Interface edits in an antibody Fv designed against human retinoid-binding protein 7

The starting design is an antibody Fv modelled against a patch of strands and loops on human retinoid-binding protein 7.

Target sequence: MPADLSGTWTLLSSDNFEGYMLALGIDFATRKIAKLLKPQKVIEQNGDSFTIHTNSSLRNYFVKFKVGEEFDEDNRGLDNRKCKSLVIWDNDRLTCIQKGEKKNRGWTHWIEGDKLHLEMFCEGQVCKQTFQRA

Starting design: VH: EVQLVQSGAEVKKPGESLKISCKGSGYDFTKYAIGWVRQMPGKGLEWMGYIIPRVDLQRYSEKFKVQVTISADKSISTAYLQWSSLKASDTAMYYCARGKGGSPPRFRIEVWGQGTLVTVSS VL: DIVMTQTPLSLSVTPGQPASISCRSSQSLLYNDGKNYLHWYLQKPGQSPQLLIYEASNRASGVPDRFSGSGSGTDFTLKISRVEAEDVGVYYCMQSLTTSPTFGQGTKVEIK

Predicted complex (target, then binder):
């Protein structure tokens, strides 16, 4: 059965978020604050159309896309870069490739058991996060 | 007009290598996956795998995973299917195919190449 | 992989008579967008396959209205209301729900 990632998810753990933010060029003050945040991720999925909100006490941002269709992504509120992005399904894993200034940038979301997993990549850095349903 | 034009028929001996091509035209080649479908003589259609040229990502069905290589050259809008060592059992018609919605899953094949007949015999 | 089973595998039809082909999947093809990702193709003798019906019941552009598709979940049917000589060939169902599409075995339709 195809994966259904919809729901409200709260952060349980994060590994190497600092390395990922450094690869994106996020300033020291922002990185220091961001490491302490426990963002809530709200995924709205209708078929292969998605809206993913990442909400925290510091900032809220979102991305909207349809799997298989390239879109222009504005990372305002993160690193403020613009990307030509493409999200695909790789089996049950939702993978985004974000083409722009930064090399090997992207992410993968998947469900394993009752947890939502996220890997974020940028220029050799990999951040691994785990979320639980709120 | 969206078209997929494949390379011509091939007659080969077992152990030889082969690379067949599928050139797409009439659309942005990089935005759509190209799939490959095998049809053995007198048999049905079998999905082999696909490539998404924009991101150079290939996926294979389990049956074909070690038997063939799928690749693409974006600069000439061409996808390839390649064998390093052909077997008699590779004798078949091979079609390339493009879907409506860009890439698997949840896409349907809407455009087929004309097919490339590959004959492998001693 | 999702197994697609077609019945019958061969069908001999008098011109002008109806024909019906069944396709069954090992798993539901209904996705959470309300669509069934099941398609029908015709391969005429010596030709590449061509799309007839997409998402269970939609006729592709240029396909005559004597072709219709129905069904949902795991059971699907292609009907030809009046078979014509140009309809001969092999009919395939295909699922595209997963990243590894699969075809039915094919149903050969002949004129008797």
């Amino acid at each position: 059965m195809p994966a259904d990632l919809s729901g409200t998810w709260t952060l349980l753990s994060s590994d190497n978020f600092e390395g990922y933010m450094l690869a994106l060029g996020i300033d020291f003050a922002t990185r220091k604050i961001a490491k302490l945040l426990k963002p809530q991720k709200v995924i709205e999925q209708n078929g292969d159309s998605f809206t993913i909100h990442t909400n925290s006490s510091l900032r809220n941002y979102f991305v909207k896309f349809k799997v298989g269709e390239e879109f222009d992504e504005d990372n305002r509120g993160l690193d403020n870069r613009k990307c030509k992005s493409l999200v695909i399904w790789d089996n049950d894993r939702l993978t985004c490739i974000q083409k722009g200034e930064k090399k090997n940038r992207g992410w993968t979301h998947w469900i394993e058991g009752d947890k939502l997993h996220l890997e974020m990549f940028c220029e050799g850095q990999v951040c691994k996060q785990t979320f639980q349903r709120a | 007009e969206v078209q997929l034009v494949q390379s011509g028929a091939e007659v080969k001996k077992p152990g030889e290598s082969l690379k067949i091509s599928c050139k797409g035209s009439g659309y942005d080649f990089t935005k759509y996956a190209i799939g490959w479908v095998r049809q053995m003589p007198g048999k049905g259609l079998e999905w082999m795998g696909y490539i998404i040229p924009r991101v150079d990502l290939q996926r294979y069905s389990e049956k074909f995973k070690v038997q063939v290589t799928i690749s693409a050259d974006k600069s000439i809008s061409t996808a390839y299917l390649q064998w390093s060592s052909l077997k008699a059992s590779d004798t078949a018609m091979y079609y390339c195919a493009r879907g409506k919605g860009g890439s698997p899953p949840r896409f349907r094949i809407e455009v087929w190449g004309q097919g490339t007949l590959v004959t492998v015999s001693s | 992989d999702i197994v697609m089973t077609q019945t019958p595998l061969s069908l001999s039809v008098t011109p002008g008579q109806p024909a019906s082909i069944s396709c069954r999947s090992s798993q539901s093809l209904l996705y959470n967008d309300g669509k069934n990702y099941l398609h029908w193709y015709l391969q005429k003798p010596g030709q590449s396959p061509q799309l007839l019906i997409y998402e269970a019941s939609n006729r592709a552009s240029g396909v005559p209205d004597r072709f219709s598709g129905s069904g949902s979940g795991t059971d699907f049917t292609l009907k030809i209301s009046r078979v014509e000589a140009e309809d001969v060939g092999v009919y395939y169902c295909m699922q595209s729900l997963t990243t590894s599409p699969t075809f039915g075995q094919g149903t050969k339709v002949e004129i008797k």

Numbering runs sequentially along each chain and follows no antibody scheme. Binder residues are marked VH or VL, and unmarked residues belong to the target. All structures and binding outcomes here are computer predictions, not measurements.

In CDR-H2, VH I52 and VH L57 rest on I88 and VH V55 on I97. VH R54 forms a salt bridge with E70 and a backbone hydrogen bond to K99, while VH R59 pairs with D90. Framework VH K74 lies near the like-charged K99. In CDR-H3, VH P105 lies against W89 and VH R106 pairs with D48. In CDR-L1, VL Y31, VL N32 and VL D33 gather around G47. In CDR-L3, VL L97 touches P2, and VL T99 meets W89 and N91. Each round edits the best design so far, called the reference, and is compared with it.

In round 1, with VH G102→L + VH P104→R, predicted binding comes out about equal to the reference. In CDR-H3, the leucine covers G68 and L86 where glycine only grazed G68, while the arginine finds no lasting partner in place of proline's faint touch on W89. Contacts lost elsewhere, including VH L57 on I88, may offset the new packing. Neither edit is kept.

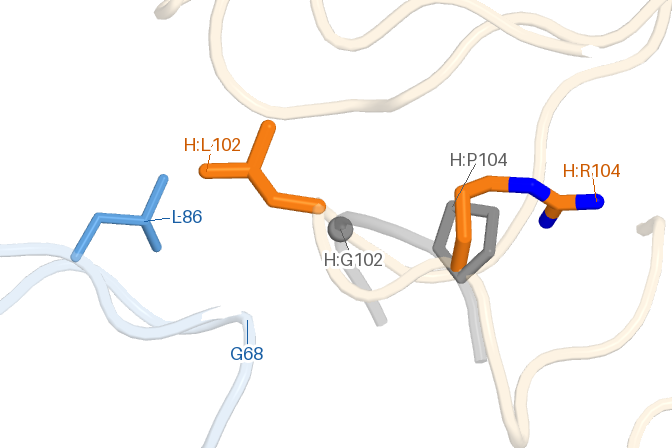
VH G102→L + VH P104→R near G68 and L86, with old side chains gray, new ones orange and target residues blue. Dashes in these pictures mark polar contacts in a single prediction; some don't hold up in repeat predictions, and the text doesn't count them.

In round 2, predicted affinity for the VH P105→L variant goes down sharply. The proline rests on W89, whereas the leucine variant cannot be placed reliably on the target. In this version of CDR-H3, the rigid proline may support the bound shape of the loop. The edit is dropped.

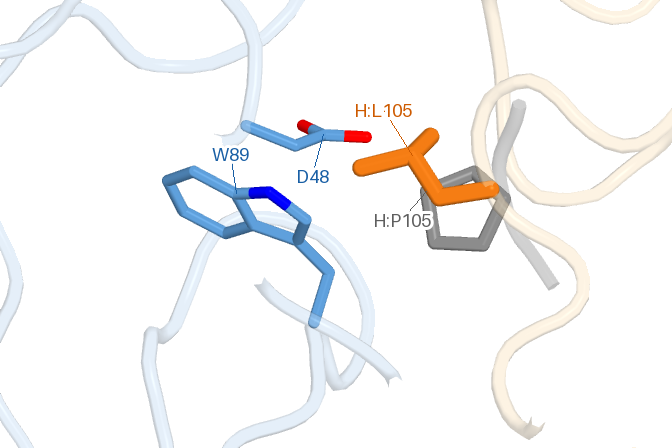
VH P105→L with target D48 and W89.

For VL Y31→H in round 3, the computed binding verdict is strongly unfavorable. The tyrosine lies against P2, G47 and D48, hydrogen bonding to D48 and the G47 backbone. Histidine yields no dependable binding arrangement, plausibly because its smaller ring cannot reach as far as the phenol. Tyrosine stays.

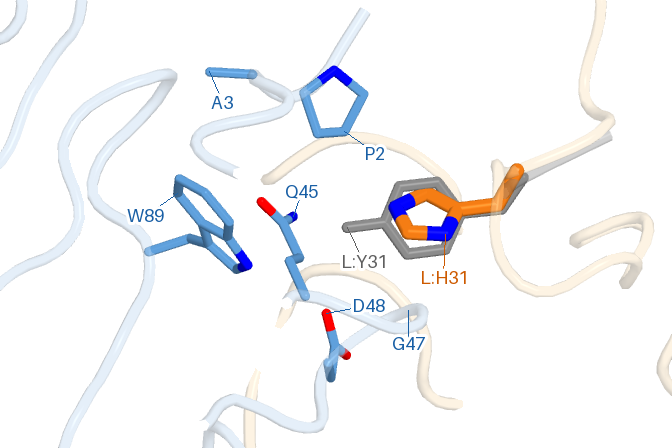
VL Y31→H among target P2, A3, Q45, G47, D48 and W89.

In round 4, the modelled interaction made by the VH R59→K + VH S103→Y variant loses strength against the reference. The lysine trades arginine's salt bridge with D90 for a hydrogen bond to N91. The tyrosine settles on G68 and L86, where serine only brushed G68 and I88. Either the lost charge pair or the added bulk could be responsible, and both edits are dropped.

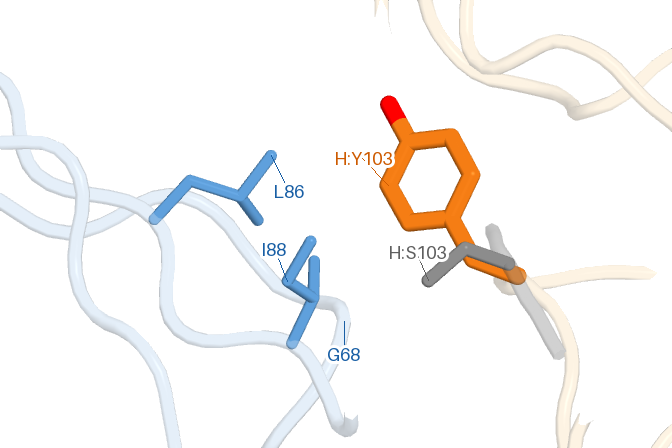
VH S103→Y with target G68, L86 and I88.

In round 5, for the VH R54→Y + VH P104→R + VH P105→L + VL T98→H variant, predicted affinity rises relative to the reference. The Fv shifts on the target. VH Y54 replaces the E70 salt bridge with a hydrogen bond and lies against E70, L86 and K99. VH R104, where proline only grazed W89, now meets P2 and W89, bonds to the N91 backbone and forms a salt bridge with D92. VH L105 sits on G47 and D48, whereas proline sat on W89. VL H98 reaches M1 from a previously idle position.

Around these edits, VH G102 gains a backbone-to-backbone hydrogen bond with W89, and VH S103 bonds to D48 and touches V67, while VL Y31 gives up its bonds to G47 and D48. Both proline replacements appeared earlier without benefit, so their value probably depends on the accompanying edits and the shifted pose. No single edit can be credited, and all four enter the reference.

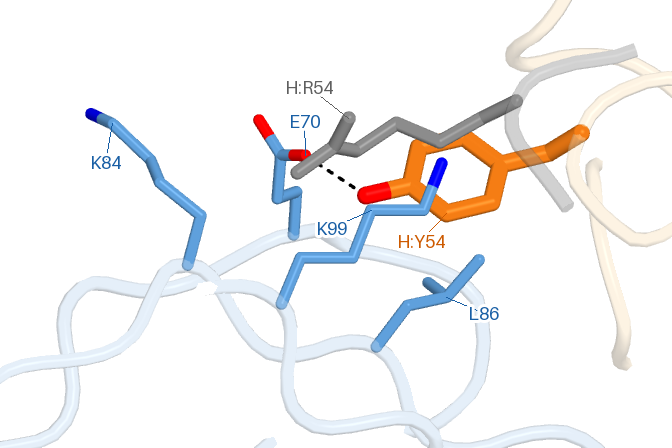
VH R54→Y with target E70, K84, L86 and K99.

Variant VH G102→L, assessed against the target in round 6, shows a predicted gain in affinity. Glycine's backbone bond with W89 gives way to leucine packing on G68 and L86. VH Y54 adds a hydrogen bond to K99, while VH L105 leaves G47 and VH R106 stops resting on K66. Covering the nonpolar surface around L86 probably outweighs the losses. The edit is carried forward.

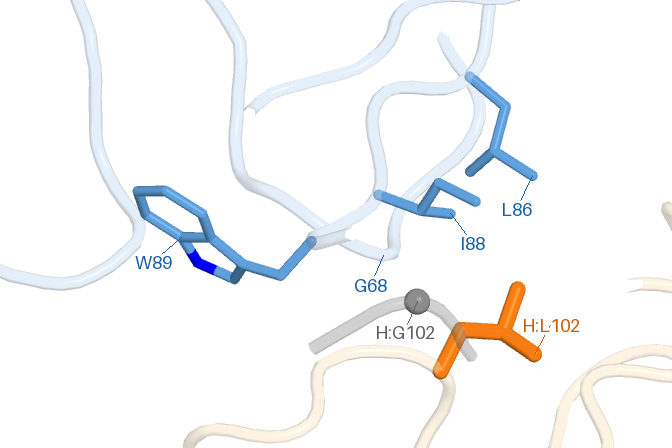
VH G102→L with target G68, L86, I88 and W89.

In round 7, with VH K100→N, binding is predicted to be weaker than for the reference. Neither side chain engages the target consistently, so the effect is probably indirect, perhaps through the shape of CDR-H3. VH R104 loses its packing on W89, VH L105 on D48 and VL N32 on D4, although VL Y31 picks up M1. Lysine is retained.

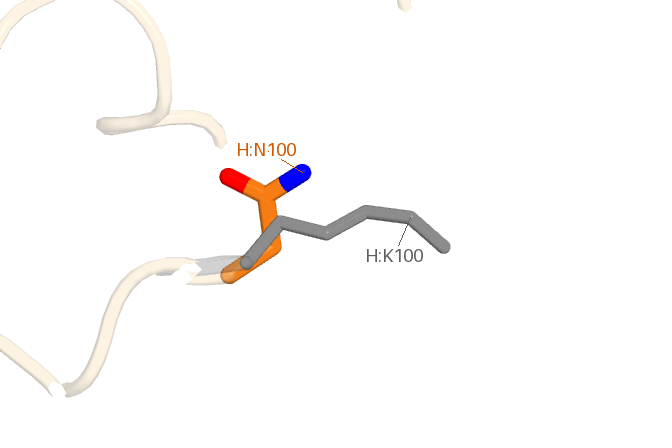
VH K100→N, with no target residue near enough to be drawn.

In round 8, expected affinity for the VL S100→P variant goes down. This CDR-L3 position has no regular target partner before or after. Some packing appears elsewhere, but the hydrogen bonds from VH Y54 to K99 and from VH R104 to the N91 backbone disappear. Proline may constrain the loop in a way that disturbs the wider fit, and it is not adopted.

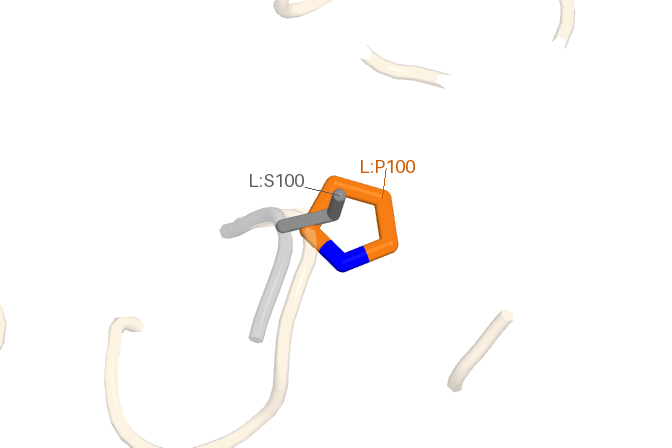
VL S100→P, with no target residue within drawing range.

For the reversion VL H98→T in round 9, the predicted binding verdict is neutral. Threonine gives up histidine's contact with M1, but VL Q27 now touches that residue, and other contacts are both gained and lost. The histidine therefore seems dispensable, although it remains in the unchanged reference.

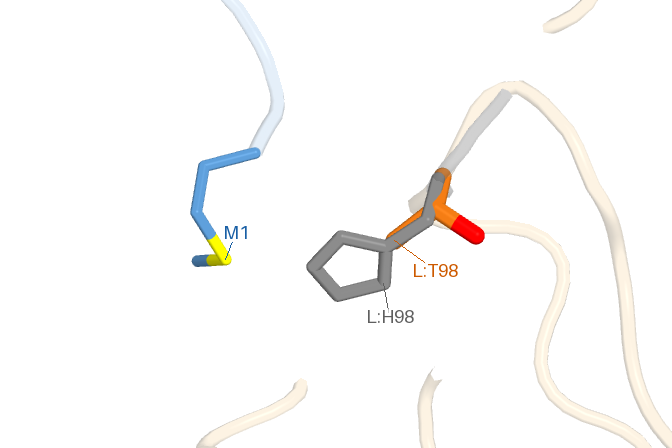
VL H98→T beside target M1.

In round 10, the computed interaction made by the VL Y31→T + VL N32→I + VL H98→W + VL T99→K variant loses a great deal of strength. In the reference, VL Y31 hydrogen bonds to Q45 and the A3 backbone, and VL N32 to D4 and the G47 backbone, while VL H98 touches M1 and VL T99 touches N91. The variant has no trustworthy placement. Removing the CDR-L1 bonding groups is a plausible cause, though the edits cannot be separated. None is kept.

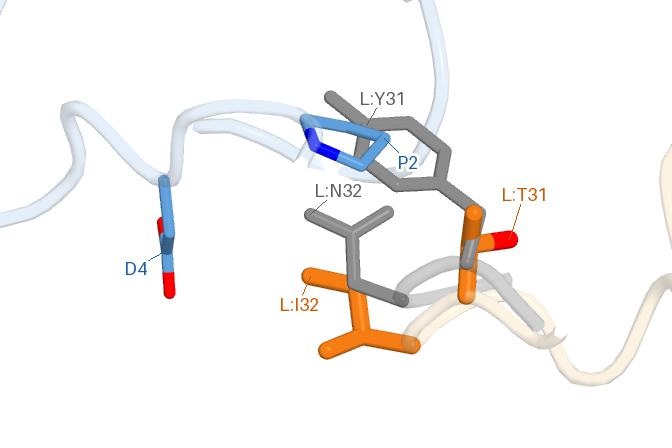
VL Y31→T + VL N32→I near target P2 and D4, with the old binder overlaid on the new pose.

In round 11, for the VH R59→K + VH S103→M variant, predicted affinity falls steeply. The reference pairs VH R59 with D90, and VH S103 bonds to D48 while touching V67. The variant's pose is too uncertain to interpret. Methionine lacks the hydroxyl and needs more room, and lysine may again miss D90, so either edit could contribute. The reference stands.

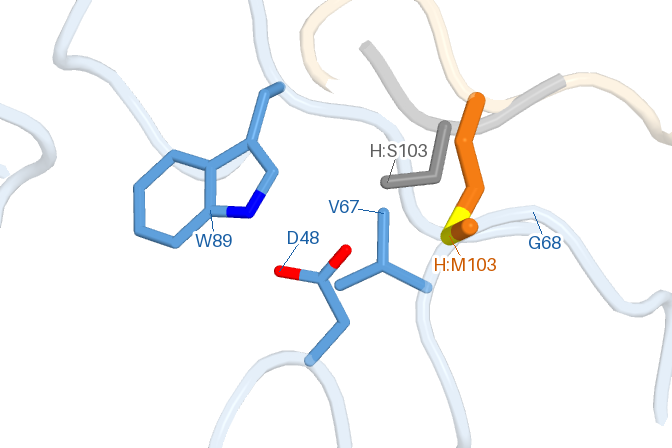
VH S103→M with target D48, V67, G68 and W89.

Variant VL D33→N, assessed in round 12, shows a large predicted loss in affinity. Aspartate lies against N46 and G47, whereas asparagine keeps only G47. Despite some new CDR-H2 contacts, VL N32 loses its bond to D4 and VH R104 leaves P2. The aspartate has no salt bridge with the target, so the contacts do not fully explain a loss this large; its charge may help organize CDR-L1. The edit is discarded.

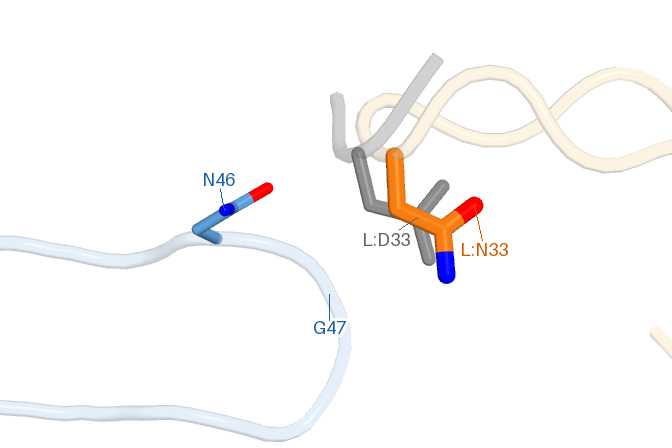
VL D33→N beside target N46 and G47.

In round 13, with VL N32→H, modelled binding comes out weaker than for the reference. Histidine preserves the bonds to D4 and the G47 backbone and adds packing on Q45 and N46. However, VL Y31 exchanges P2 for M1, VL D33 loses N46, and VH Y54 loses its bond to K99. The larger ring may gain its contacts at its neighbors' expense. Asparagine stays.

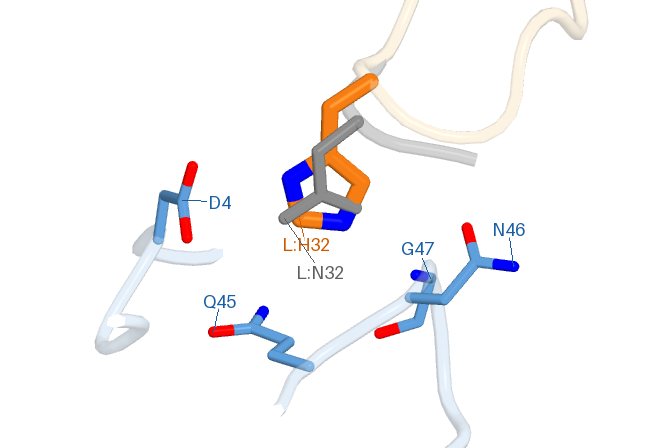
VL N32→H with target D4, Q45, N46 and G47.

In round 14, predicted affinity for the VH Y54→K + VH L102→Y + VH L105→A + VH I109→F variant goes down. VH K54 swaps tyrosine's hydrogen bonds for a salt bridge with E70 and still touches L86, and VH Y102 extends leucine's footprint to I88. VH A105 loses leucine's contacts with D48 and W89, while VH position 109 remains uninvolved. VH S103 also loses its bond to D48. A poorer seating of CDR-H3 may outweigh the additions, and the set is dropped.

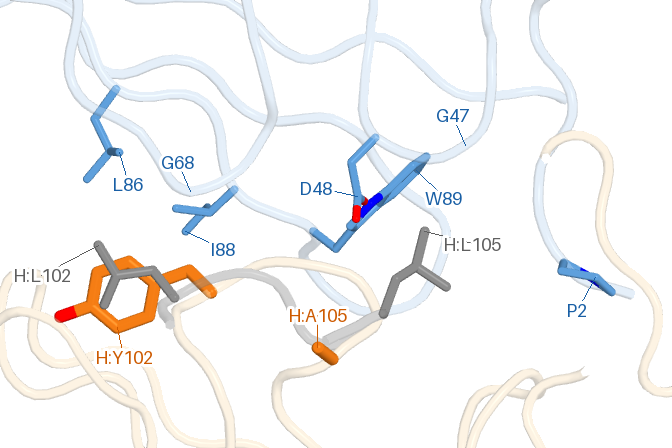
VH L102→Y + VH L105→A with target residues including D48, G68, L86, I88 and W89.

For VH V55→E + VL Y31→L + VL N32→R + VL D33→Y in round 15, the computed binding verdict is strongly unfavorable. The edits put a charge where valine meets the nonpolar I97 and replace the CDR-L1 residues fitted around G47. No credible complex emerges. Either disruption might be enough, and the reference is unchanged.

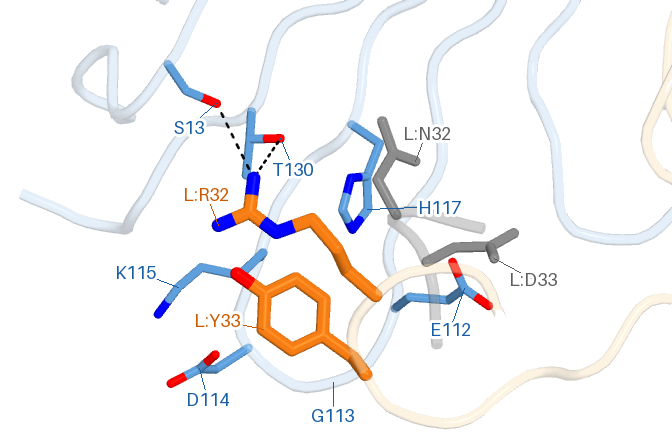
VL N32→R + VL D33→Y near target residues including S13, E112, D114 and K115, with the old binder overlaid on the new pose.

In round 16, the predicted interaction made by the VH R106→Q + VH R108→Y variant gains a little strength over the reference. VH R106 sits close to the positively charged K66, whereas the neutral glutamine merely brushes D48. VH position 108 has no persistent target contact with either side chain. Relief of charge repulsion is a reasonable explanation, though neither edit is tested alone. Both are carried forward.

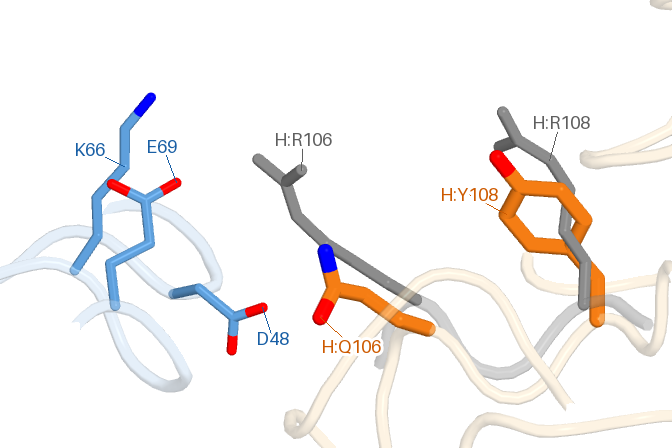
VH R106→Q + VH R108→Y with target D48, K66 and E69.

In round 17, for the VH R104→P + VH Q106→K variant, expected affinity falls far below the reference. Proline removes the side chain that rests on W89, bonds to the N91 backbone and pairs with D92. Lysine replaces a glutamine that only skims D48 and could restore repulsion from K66. The variant cannot be positioned with confidence, so both explanations remain inferences. Neither edit is kept.

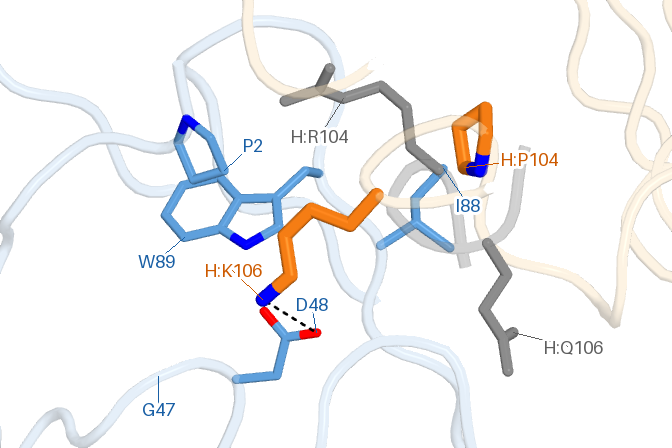
VH R104→P + VH Q106→K near target P2, G47, D48, I88 and W89, with the old binder overlaid on the new pose.

Variant VH S103→Y, assessed in round 18, shows a large computed loss in affinity. Serine bonds to D48 and fits against V67, while tyrosine leaves the binding mode unresolved. Tyrosine also carries a hydroxyl, so size and reach probably matter, in keeping with the larger residues tried here in rounds 4 and 11. Serine is retained.

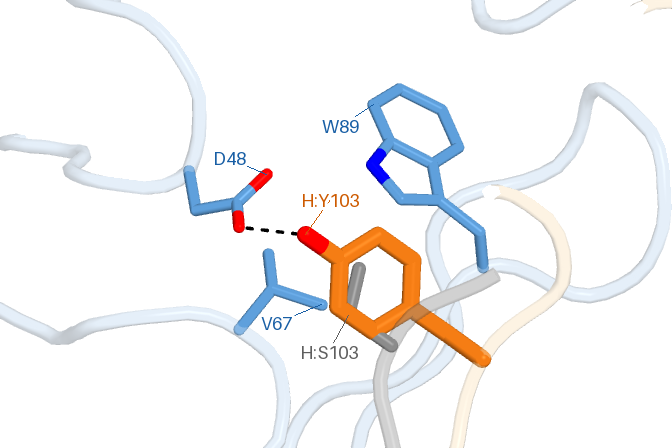
VH S103→Y with target D48, V67 and W89.

In round 19, with VH Y54→L + VH R104→P, predicted binding comes out weaker than for the reference. Leucine still touches L86 and proline still touches W89, but their predecessors' polar links to E70, N91 and D92 are gone. VH L102 also leaves L86, and VH S103 leaves V67. New contacts with M1 and P2 apparently do not compensate, and the edits are dropped.

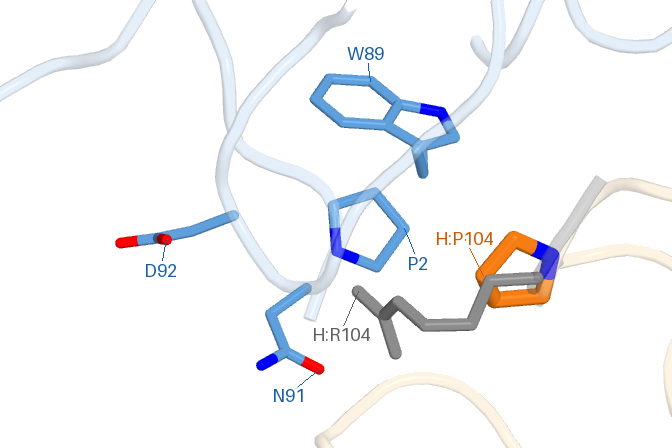
VH R104→P with target P2, W89, N91 and D92.

The best design overall is the reference established in round 16, carrying VH R54→Y + VH G102→L + VH P104→R + VH P105→L + VH R106→Q + VH R108→Y + VL T98→H. It is predicted to bind far better than the starting design, and its interface is modelled with confidence.

Final design: VH: EVQLVQSGAEVKKPGESLKISCKGSGYDFTKYAIGWVRQMPGKGLEWMGYIIPYVDLQRYSEKFKVQVTISADKSISTAYLQWSSLKASDTAMYYCARGKGLSRLQFYIEVWGQGTLVTVSS VL: DIVMTQTPLSLSVTPGQPASISCRSSQSLLYNDGKNYLHWYLQKPGQSPQLLIYEASNRASGVPDRFSGSGSGTDFTLKISRVEAEDVGVYYCMQSLHTSPTFGQGTKVEIK

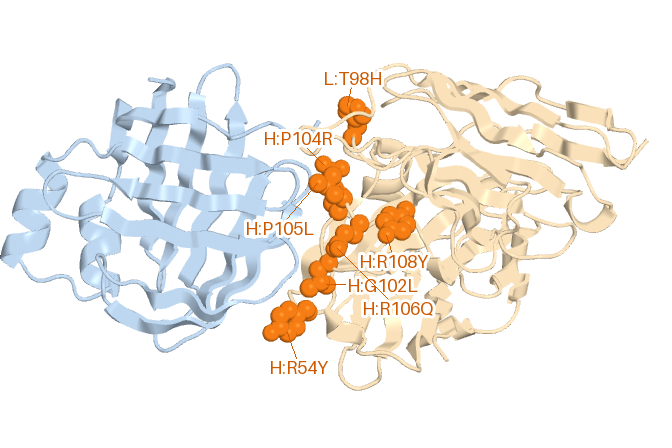
The whole final complex, with the target pale blue, the binder pale orange and side chains that differ from the start shown as orange spheres.

Against this target, the predictions favor nonpolar cover for the strand residues L86, I88 and I97, supplied by VH I52, VH V55, VH L57 and VH L102. The last of these is the only improvement isolated as a single edit. Around that patch they favor partners for the target's acidic residues: arginine at VH 59 for D90, arginine at VH 104 to lie along W89 and reach D92, a small serine at VH 103 for D48, and tyrosine at VH 54 to bond with E70 while covering L86. Leucine at VH 105 rests on D48, but is favored only in the company of other round 5 edits. Much of this evidence comes from combined changes.

On the light chain, the predictions favor keeping VL Y31 and VL N32 for their hydrogen bonds to A3, D4, Q45 and G47, and VL D33 against N46 and G47. VL 98 accepts histidine or threonine. They disfavor even conservative changes in that CDR-L1 stretch, bulk at VH 103 and, more tentatively, positive charge at VH 106 near K66. They also favor leaving VH K100 and VL S100 in place, since edits there weaken modelled binding even though neither holds the target directly.